Engineer: The target is the bacterial HopJ type III effector protein, with this sequence: MTPEELIARIRQGDRIAFTDTVEAIDSAYHFTPTEFRNGRGDDVVINPAGTNSGSCKIFGFARLHRLSVTETLALFGDYYWEDVLGRPDGDDHRNIRTFMKYGWEGISFPKSPLAPR

The starting nanobody, numbered sequentially along its chain, is: QVQLVESGGGLVQAGGSLRLSCAASGFTIGDYLVAWYRQAPGKQRELVAAINEGGIIHYADFVKGRFTISRGNAKNTVYLQMNSLSVEDTAVYYCATLPIGPSRAGGSYWGQGTQVTVSS

Co-folded model of the target and the binder:
């Protein structure tokens, strides 16, 4: 699945599996593990390079393609739809929950983790 | 003042149908992710269905095609059509908006709940 097909399906309301998101990104991009920050103030999640690579890829991809907060969340598949939404008071999936709260204003990359193949 | 009000619950025989409504006041419901949850006595609250501001819909696995979430923007209301009800569907049903995007300072908004009782 190409990036353009992935984005089109997300916008059509198709359910996308997390593994399909990652495979689509990996097929079109070279990934470089990159530190990134998510959130603001005392809630900030600092993600060292080489950690949380799924989140790193998804946020890097969604930023390159200028996806909305809601479109970006859908790329996480059931981690978002079932784990996070199913337990709205939970503390798992910190990157997803923090991104729900702060959106793009909380995301900071020193450089893009993705380069076109 | 922001408010969500559920209605449409009641007593129904197994196999029957109910339509729940979640009416919003003080904000535009179409701008938010809206979810239906349910809680039976002695059980944890569980997600039933969600619809986001872009119209993307999710159902919990137990729904199995029996329920349909929809949004009536003209009435500022989200609906849950429930068909083929069984006794296991007996619960209080809540609608909620979840904090997504830049206007999330107030957290989640929850309705008071509406009782659904399915008799065999």
């Amino acid at each position: 699945m190409t990036p353009e097909e992935l984005i089109a399906r997300i916008r059509q309301g198709d359910r996308i599996a997390f593994t399909d998101t990652v495979e689509a990104i990996d097929s079109a991009y070279h990934f470089t593990p990159t530190e990134f920050r998510n959130g603001r103030g005392d809630d900030v999640v600092i993600n060292p390079a080489g950690t949380n690579s799924g989140s790193c890829k998804i946020f890097g991809f969604a930023r390159l393609h200028r996806l909305s907060v809601t479109e970006t969340l859908a790329l996480f598949g059931d981690y978002y739809w079932e784990d996070v939404l199913g337990r709205p008071d939970g503390d798992d999936h910190r990157n997803i929950r923090t991104f729900m709260k702060y959106g793009w204003e909380g995301i900071s990359f020193p450089k893009s983790p993705l380069a076109p193949r | 003042q922001v408010q969500l009000v559920e209605s449409g619950g009641g007593l129904v025989q197994a196999g029957g149908s109910l339509r729940l409504s979640c009416a919003a006041s003080g904000f535009t419901i179409g701008d938010y992710l809206v979810a239906w949850y349910r809680q039976a006595p002695g059980k944890q609250r569980e997600l039933v269905a969600a619809i986001n501001e872009g119209g993307i819909i999710h159902y919990a696995d137990f729904v199995k095609g029996r329920f349909t979430i929809s949004r009536g923007n003209a009435k500022n209301t989200v609906y849950l059509q429930m068909n083929s009800l069984s006794v296991e569907d007996t619960a209080v049903y809540y609608c909620a908006t979840l904090p997504i995007g830049p206007s999330r300072a107030g957290g989640s908004y929850w309705g008071q709940g509406t009782q659904v009782t399915v008799s065999s």

Analyst: All structures and binding outcomes here are computed predictions, with no experimental measurement behind them.

Engineer: The first candidate changes the binder's E to Q at position 53, I to S at position 56 and I to K at position 100. How does it fare?

Analyst: It scores about level with the start, which remains the incumbent. In CDR2, Q53 still touches target T70 but loses the hydrogen bond, and S56 keeps target W81 while letting go of G13. In CDR3, K100 trades nonpolar contacts with target L73 and M100 for a hydrogen bond to the backbone of K101. The pose shifts too, so gains and losses may cancel.

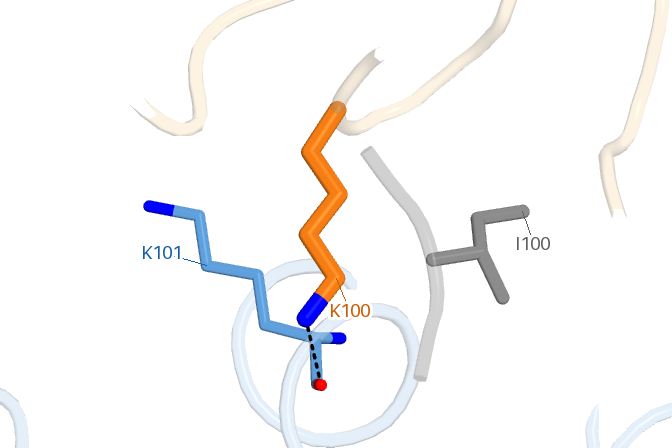
I to K at position 100 near target K101, with the old binder laid onto the new pose, the old side chain gray, the new one orange and the target blue. Throughout, dashed lines are the polar contacts of just the one model drawn; the text goes by what most predictions agree on, which may be fewer bonds.

Engineer: What about H to V at position 58?

Analyst: The modelled interaction gets weaker. This CDR2 histidine hydrogen-bonds to target R15 and lies against W81 and E82. Valine keeps only W81, and the binder shifts. A short, branched side chain probably cannot cover the surface that the ring spans.

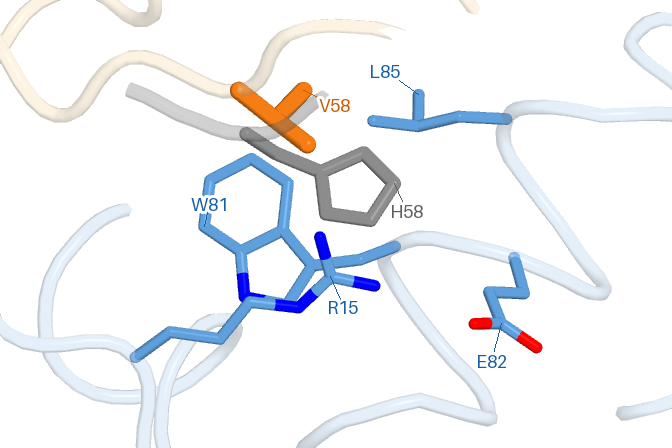
H to V at position 58, with target R15, W81, E82 and L85.

Engineer: And H to F at position 58?

Analyst: Predicted binding is essentially unchanged, so the incumbent stays. Phenylalanine cannot make histidine's hydrogen bond, but it rests against target R15, W81 and E82, and the backbone of binder Y59 now bonds to R15. That suggests a flat ring matters more here than histidine's particular polar atoms.

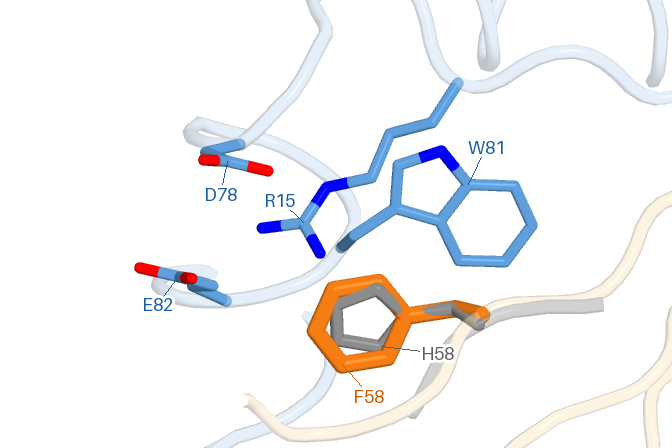
H to F at position 58, with target R15, D78, W81 and E82.

Engineer: How does A to Y at position 50 do?

Analyst: It is disfavored by the calculation. The CDR2 alanine only grazes target W81 and L85, whereas tyrosine presses against both and hydrogen-bonds to R15. However, the pose moves, separating binder H58 from target W81 and binder I100 from target M100. The added bulk may make its own contacts at the expense of others.

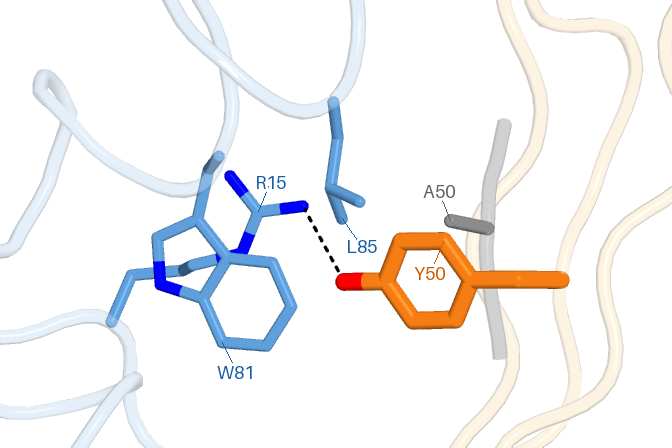
A to Y at position 50, with target R15, W81 and L85.

Engineer: What happens with R to E at position 104?

Analyst: This candidate is predicted to bind more weakly. The CDR3 arginine lies along target K101 and Y102 and hydrogen-bonds to their backbone, while glutamate finds no lasting contact. Arginine can donate hydrogen bonds to backbone carbonyls and glutamate cannot, which plausibly contributes to the loss.

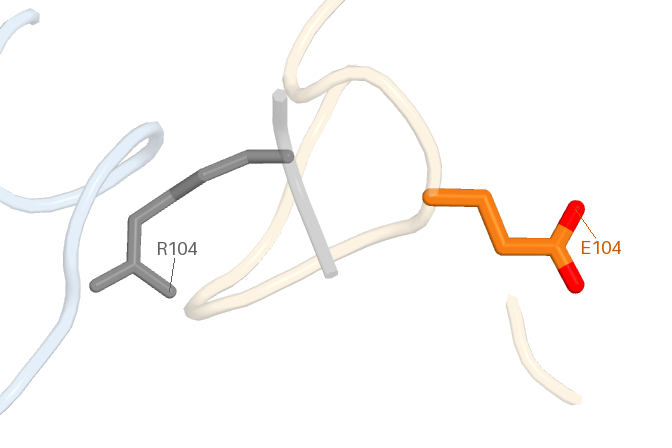
R to E at position 104, with the old binder laid onto the new pose and no target residue near enough to draw.

Engineer: What does L to F at position 98 do?

Analyst: It scores far above the start and becomes the incumbent. This CDR3 position moves its contact from target L85 to P88, and aromatic rings often sit well against proline. Elsewhere, binder H58 gains a hydrogen bond to target E82, binder I100 reaches target V69, and binder P102 meets target Y102 as binder R104 leaves it. The larger side chain may help seat the whole interface.

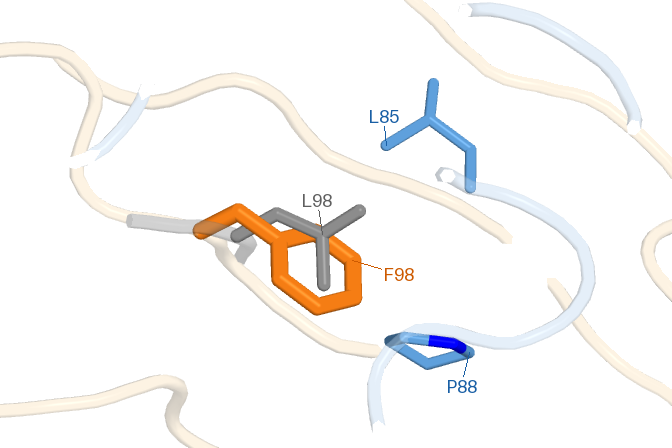
L to F at position 98, with target L85 and P88.

Engineer: With F98 carried forward, how about N to Y at position 52?

Analyst: That is expected to be a weaker binder. The CDR2 asparagine just brushes target T70. Tyrosine contacts T70, Y80 and W81 and hydrogen-bonds to Y80, but its neighbors pay: binder E53 loses its packing with target T70, and binder I56 loses target G13 and W81. The big ring seems to crowd out useful contacts.

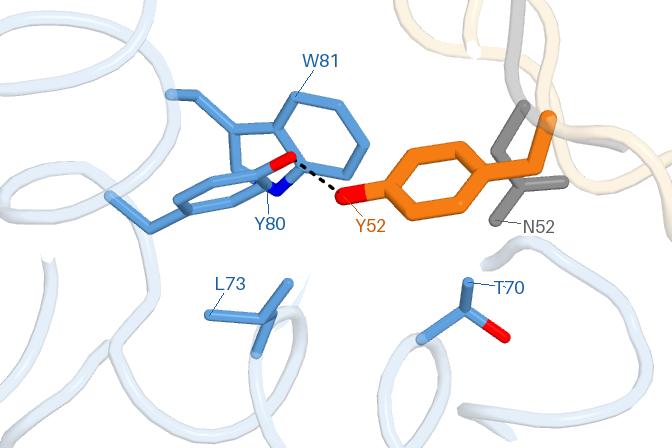
N to Y at position 52, with target T70, L73, Y80 and W81.

Engineer: And G to N at position 101?

Analyst: It scores below the incumbent. The CDR3 glycine forms a hydrogen bond with target M100, backbone to backbone. Asparagine loses that bond and only skims target M100 and K101, while binder P102 comes away from target Y102. Having no side chain probably lets glycine take the shape or close approach that the bond needs.

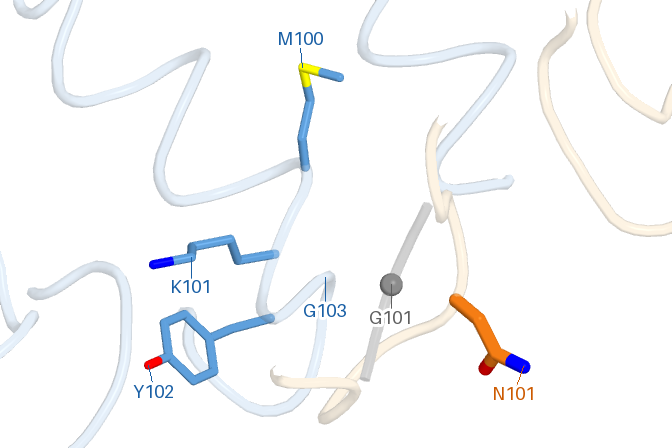
G to N at position 101, with target M100, K101, Y102 and G103.

Engineer: Suppose N to S at position 52, F to S at position 98 and G to Y at position 101 come together?

Analyst: The calculation disfavors the combination. S52 settles against target T70, but S98 gives up target P88 and Y101 loses the backbone bond to target M100. Removing the ring and the glycine could both hurt, though this candidate cannot apportion the blame.

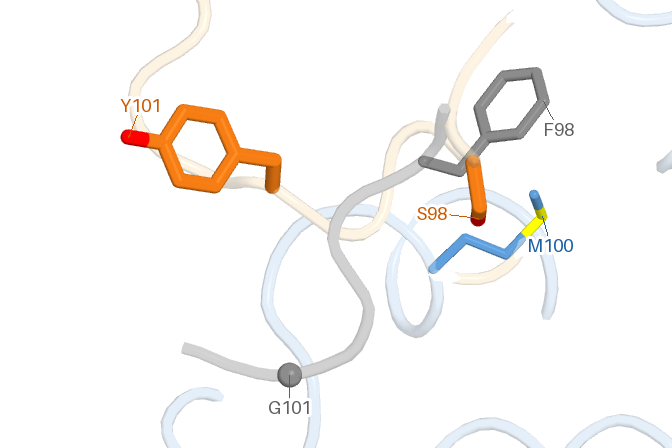
G to Y at position 101 and F to S at position 98 near target M100, with the old binder laid onto the new pose.

Engineer: How does H to Y at position 58 compare?

Analyst: It comes out about even, and the incumbent keeps its histidine. Both residues contact target R15, W81 and E82 and hydrogen-bond to E82. Tyrosine appears to do the same job, consistent with a preference for a ring here.

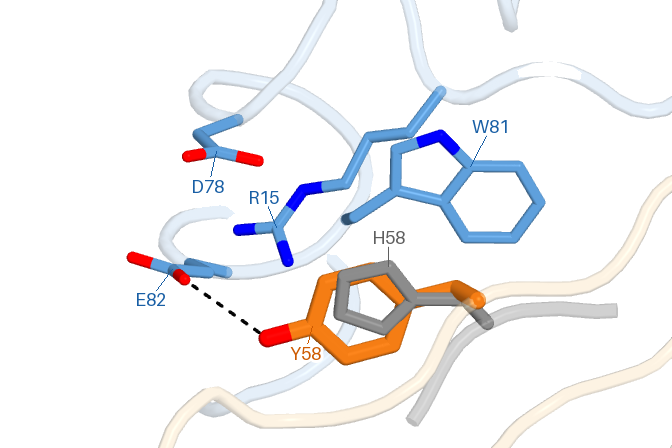
H to Y at position 58, with target R15, D78, W81 and E82.

Engineer: What about G to D at position 54?

Analyst: This candidate is predicted to bind more tightly and takes over as incumbent. The CDR2 glycine has no stable contact, while aspartate hydrogen-bonds to target T70, whose hydroxyl is a natural partner for a carboxylate. The benefit likely comes from adding a polar contact without disturbing the others.

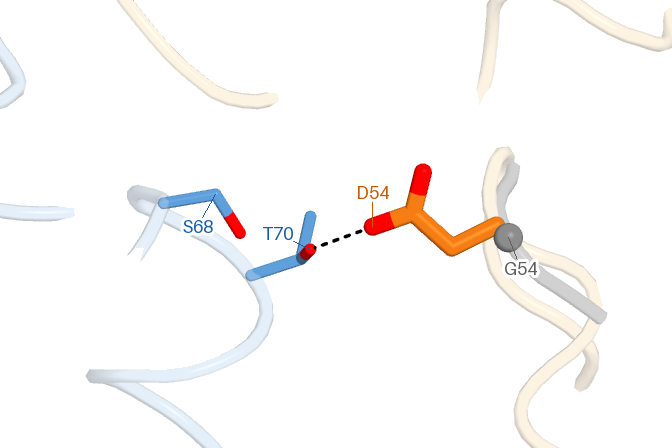
G to D at position 54, with target S68 and T70.

Engineer: On top of D54 and F98, what comes of N to D at position 52, I to P at position 56 and P to T at position 102?

Analyst: Together they weaken the modelled interaction. D52 rests against target T70, and binder T102 and S103 both make backbone bonds with target K101. But P56 loses isoleucine's contacts with target G13 and W81, and binder Y59 loses its backbone bond to target R15. The CDR2 losses may outweigh the gains, although no replacement is isolated.

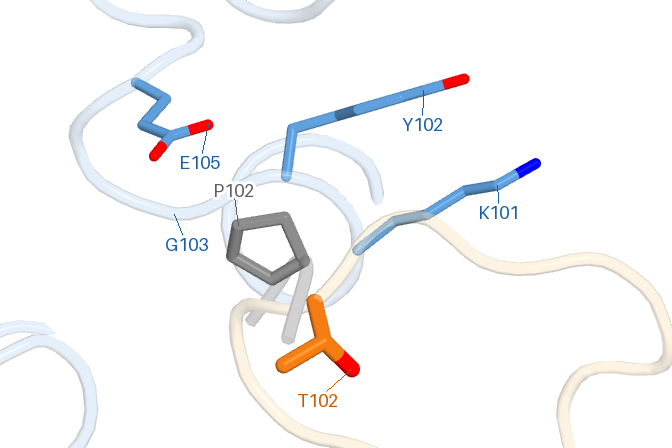
P to T at position 102, with target K101, Y102, G103 and E105.

Engineer: And N to S at position 52 with I to Y at position 56 and G to Q at position 101?

Analyst: That set scores below the incumbent. Position 52 stays in marginal contact with target T70. Y56 keeps target G13 and W81, adds I10 and T70, and hydrogen-bonds to the I10 backbone. Meanwhile Q101 forfeits the backbone bond to target M100, and the bond to T70 passes from binder D54 to E53. Losing the glycine is a reasonable suspect, since replacing it alone is also disfavored.

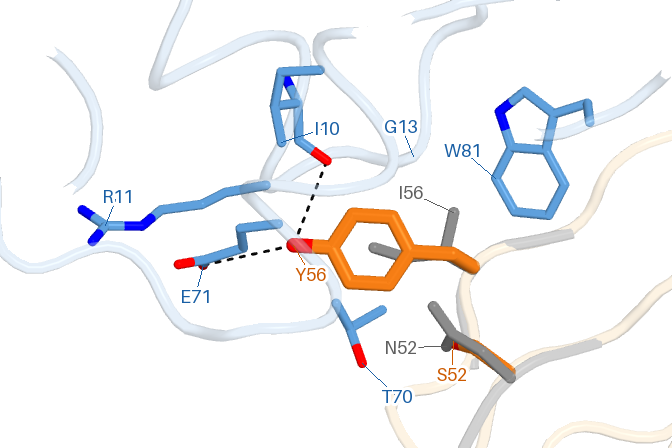
I to Y at position 56 and N to S at position 52, with target I10, G13, T70 and W81.

Engineer: What does H to E at position 58 give?

Analyst: It is expected to be a far weaker binder. Glutamate forms a salt bridge with target R15 and still touches W81, but loses the packing and hydrogen bond with E82. Binder D54, I56 and Y59 also lose their links to target T70, W81 and R15, respectively. With target D78 and E82 nearby, charge repulsion and the missing ring probably cost more than the salt bridge returns.

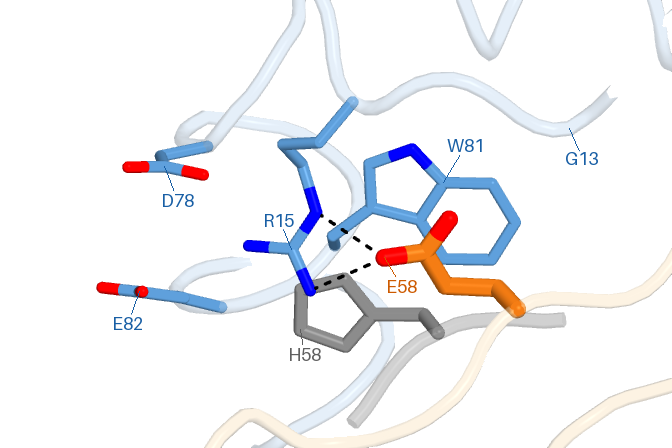
H to E at position 58, with target R15, D78, W81 and E82.

Engineer: How about S to P at position 103?

Analyst: The prediction hardly moves, and the incumbent stands. This CDR3 serine has no consistent contact. Proline lightly touches target K101 and Y102, but binder P102 loses Y102, so there seems to be little net gain.

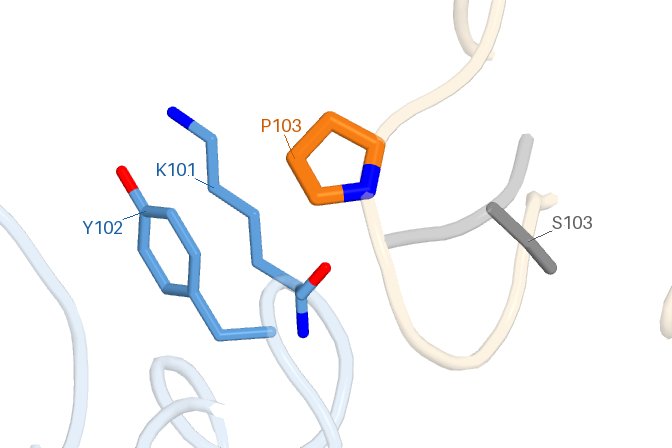
S to P at position 103 near target K101 and Y102, with the old binder laid onto the new pose.

Engineer: What if N to S at position 52 and P to Q at position 102 accompany S to P at position 103?

Analyst: The modelled interaction gets stronger, making this the incumbent. S52 sits closer against target T70, Q102 makes a backbone bond with target K101, and P103 takes over the contact with target Y102. Binder I56 moves from target G13 to T70 and E71, and binder E53 replaces D54 in bonding to T70. Moving the proline along may let CDR3 combine a backbone bond with ring packing, but the credit belongs to the set.

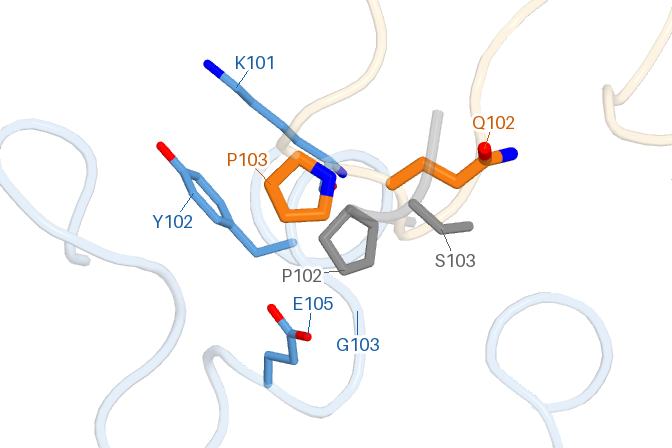
P to Q at position 102 and S to P at position 103, with target K101, Y102, G103 and E105.

Engineer: From there, what about I to K at position 56, I to M at position 100 and P to Y at position 103?

Analyst: This candidate is predicted to bind more weakly. The binder's new methionine contacts target T70, L73 and M100 but leaves V69, and Y103 hydrogen-bonds to target R40 and the K101 backbone. Against that, K56 abandons target T70, E71 and W81 for R11 and G13, binder H58 and Y59 lose their hydrogen bonds, and binder R104 lies near the similarly charged target R40. A loosened CDR2 and repulsion may be responsible, but the effects cannot be separated.

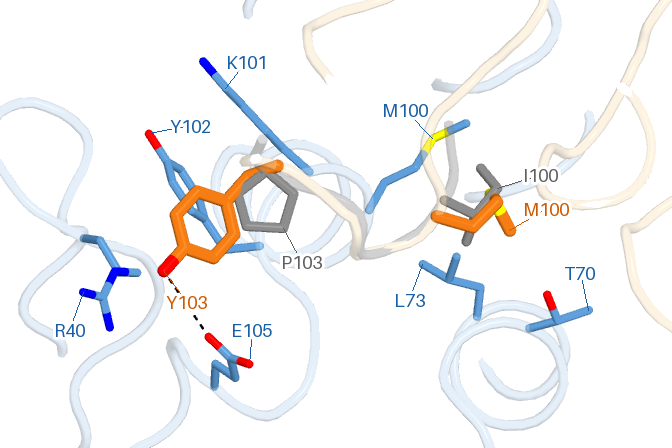
I to M at position 100 and P to Y at position 103, with target R40, T70, L73, M100, K101 and Y102.

Engineer: Which candidate ranks highest overall?

Analyst: The one carrying S52, D54, F98, Q102 and P103. It scores far above the start, and its interface is predicted with confidence. Its sequence is: QVQLVESGGGLVQAGGSLRLSCAASGFTIGDYLVAWYRQAPGKQRELVAAISEDGIIHYADFVKGRFTISRGNAKNTVYLQMNSLSVEDTAVYYCATFPIGQPRAGGSYWGQGTQVTVSS

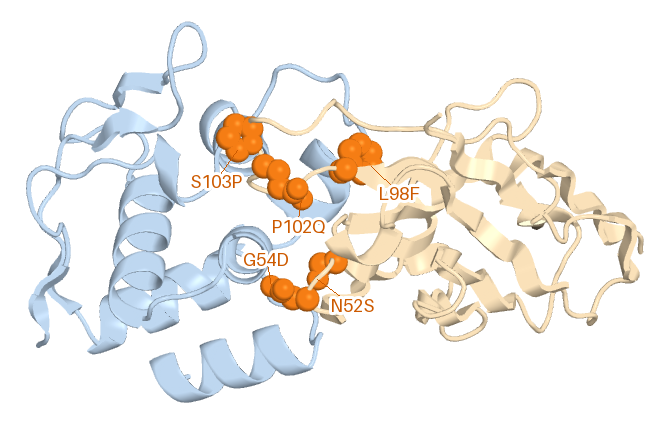
The whole final complex, with the target pale blue, the binder pale orange and side chains that differ from the start as orange spheres.

Engineer: So what does this target want from a binder?

Analyst: The predictions favor nonpolar cover for target L85 and P88, supplied by an aromatic F98 alongside framework Y37 and W110. Further along CDR3, they favor glycine at 101 for its backbone bond to target M100. The best candidate also has hydrophobic I100 against target V69 and M100, with Q102 and P103, favored as a set with S52, following target K101 and Y102.

In CDR2, they favor a ring at 58 against target R15 and W81, with histidine, phenylalanine and tyrosine about equal. Small or polar residues at 52 to 54 suit the hydroxyls of target S68 and T70, with D54 bonding to S68 in the final model, while binder I56 covers target W81.

The calculation disfavors tyrosine at 50 or 52, a side chain at 101, glutamate at 104, and valine or especially glutamate at 58. Extra contacts at one position often fail to improve predicted binding when other residues lose theirs.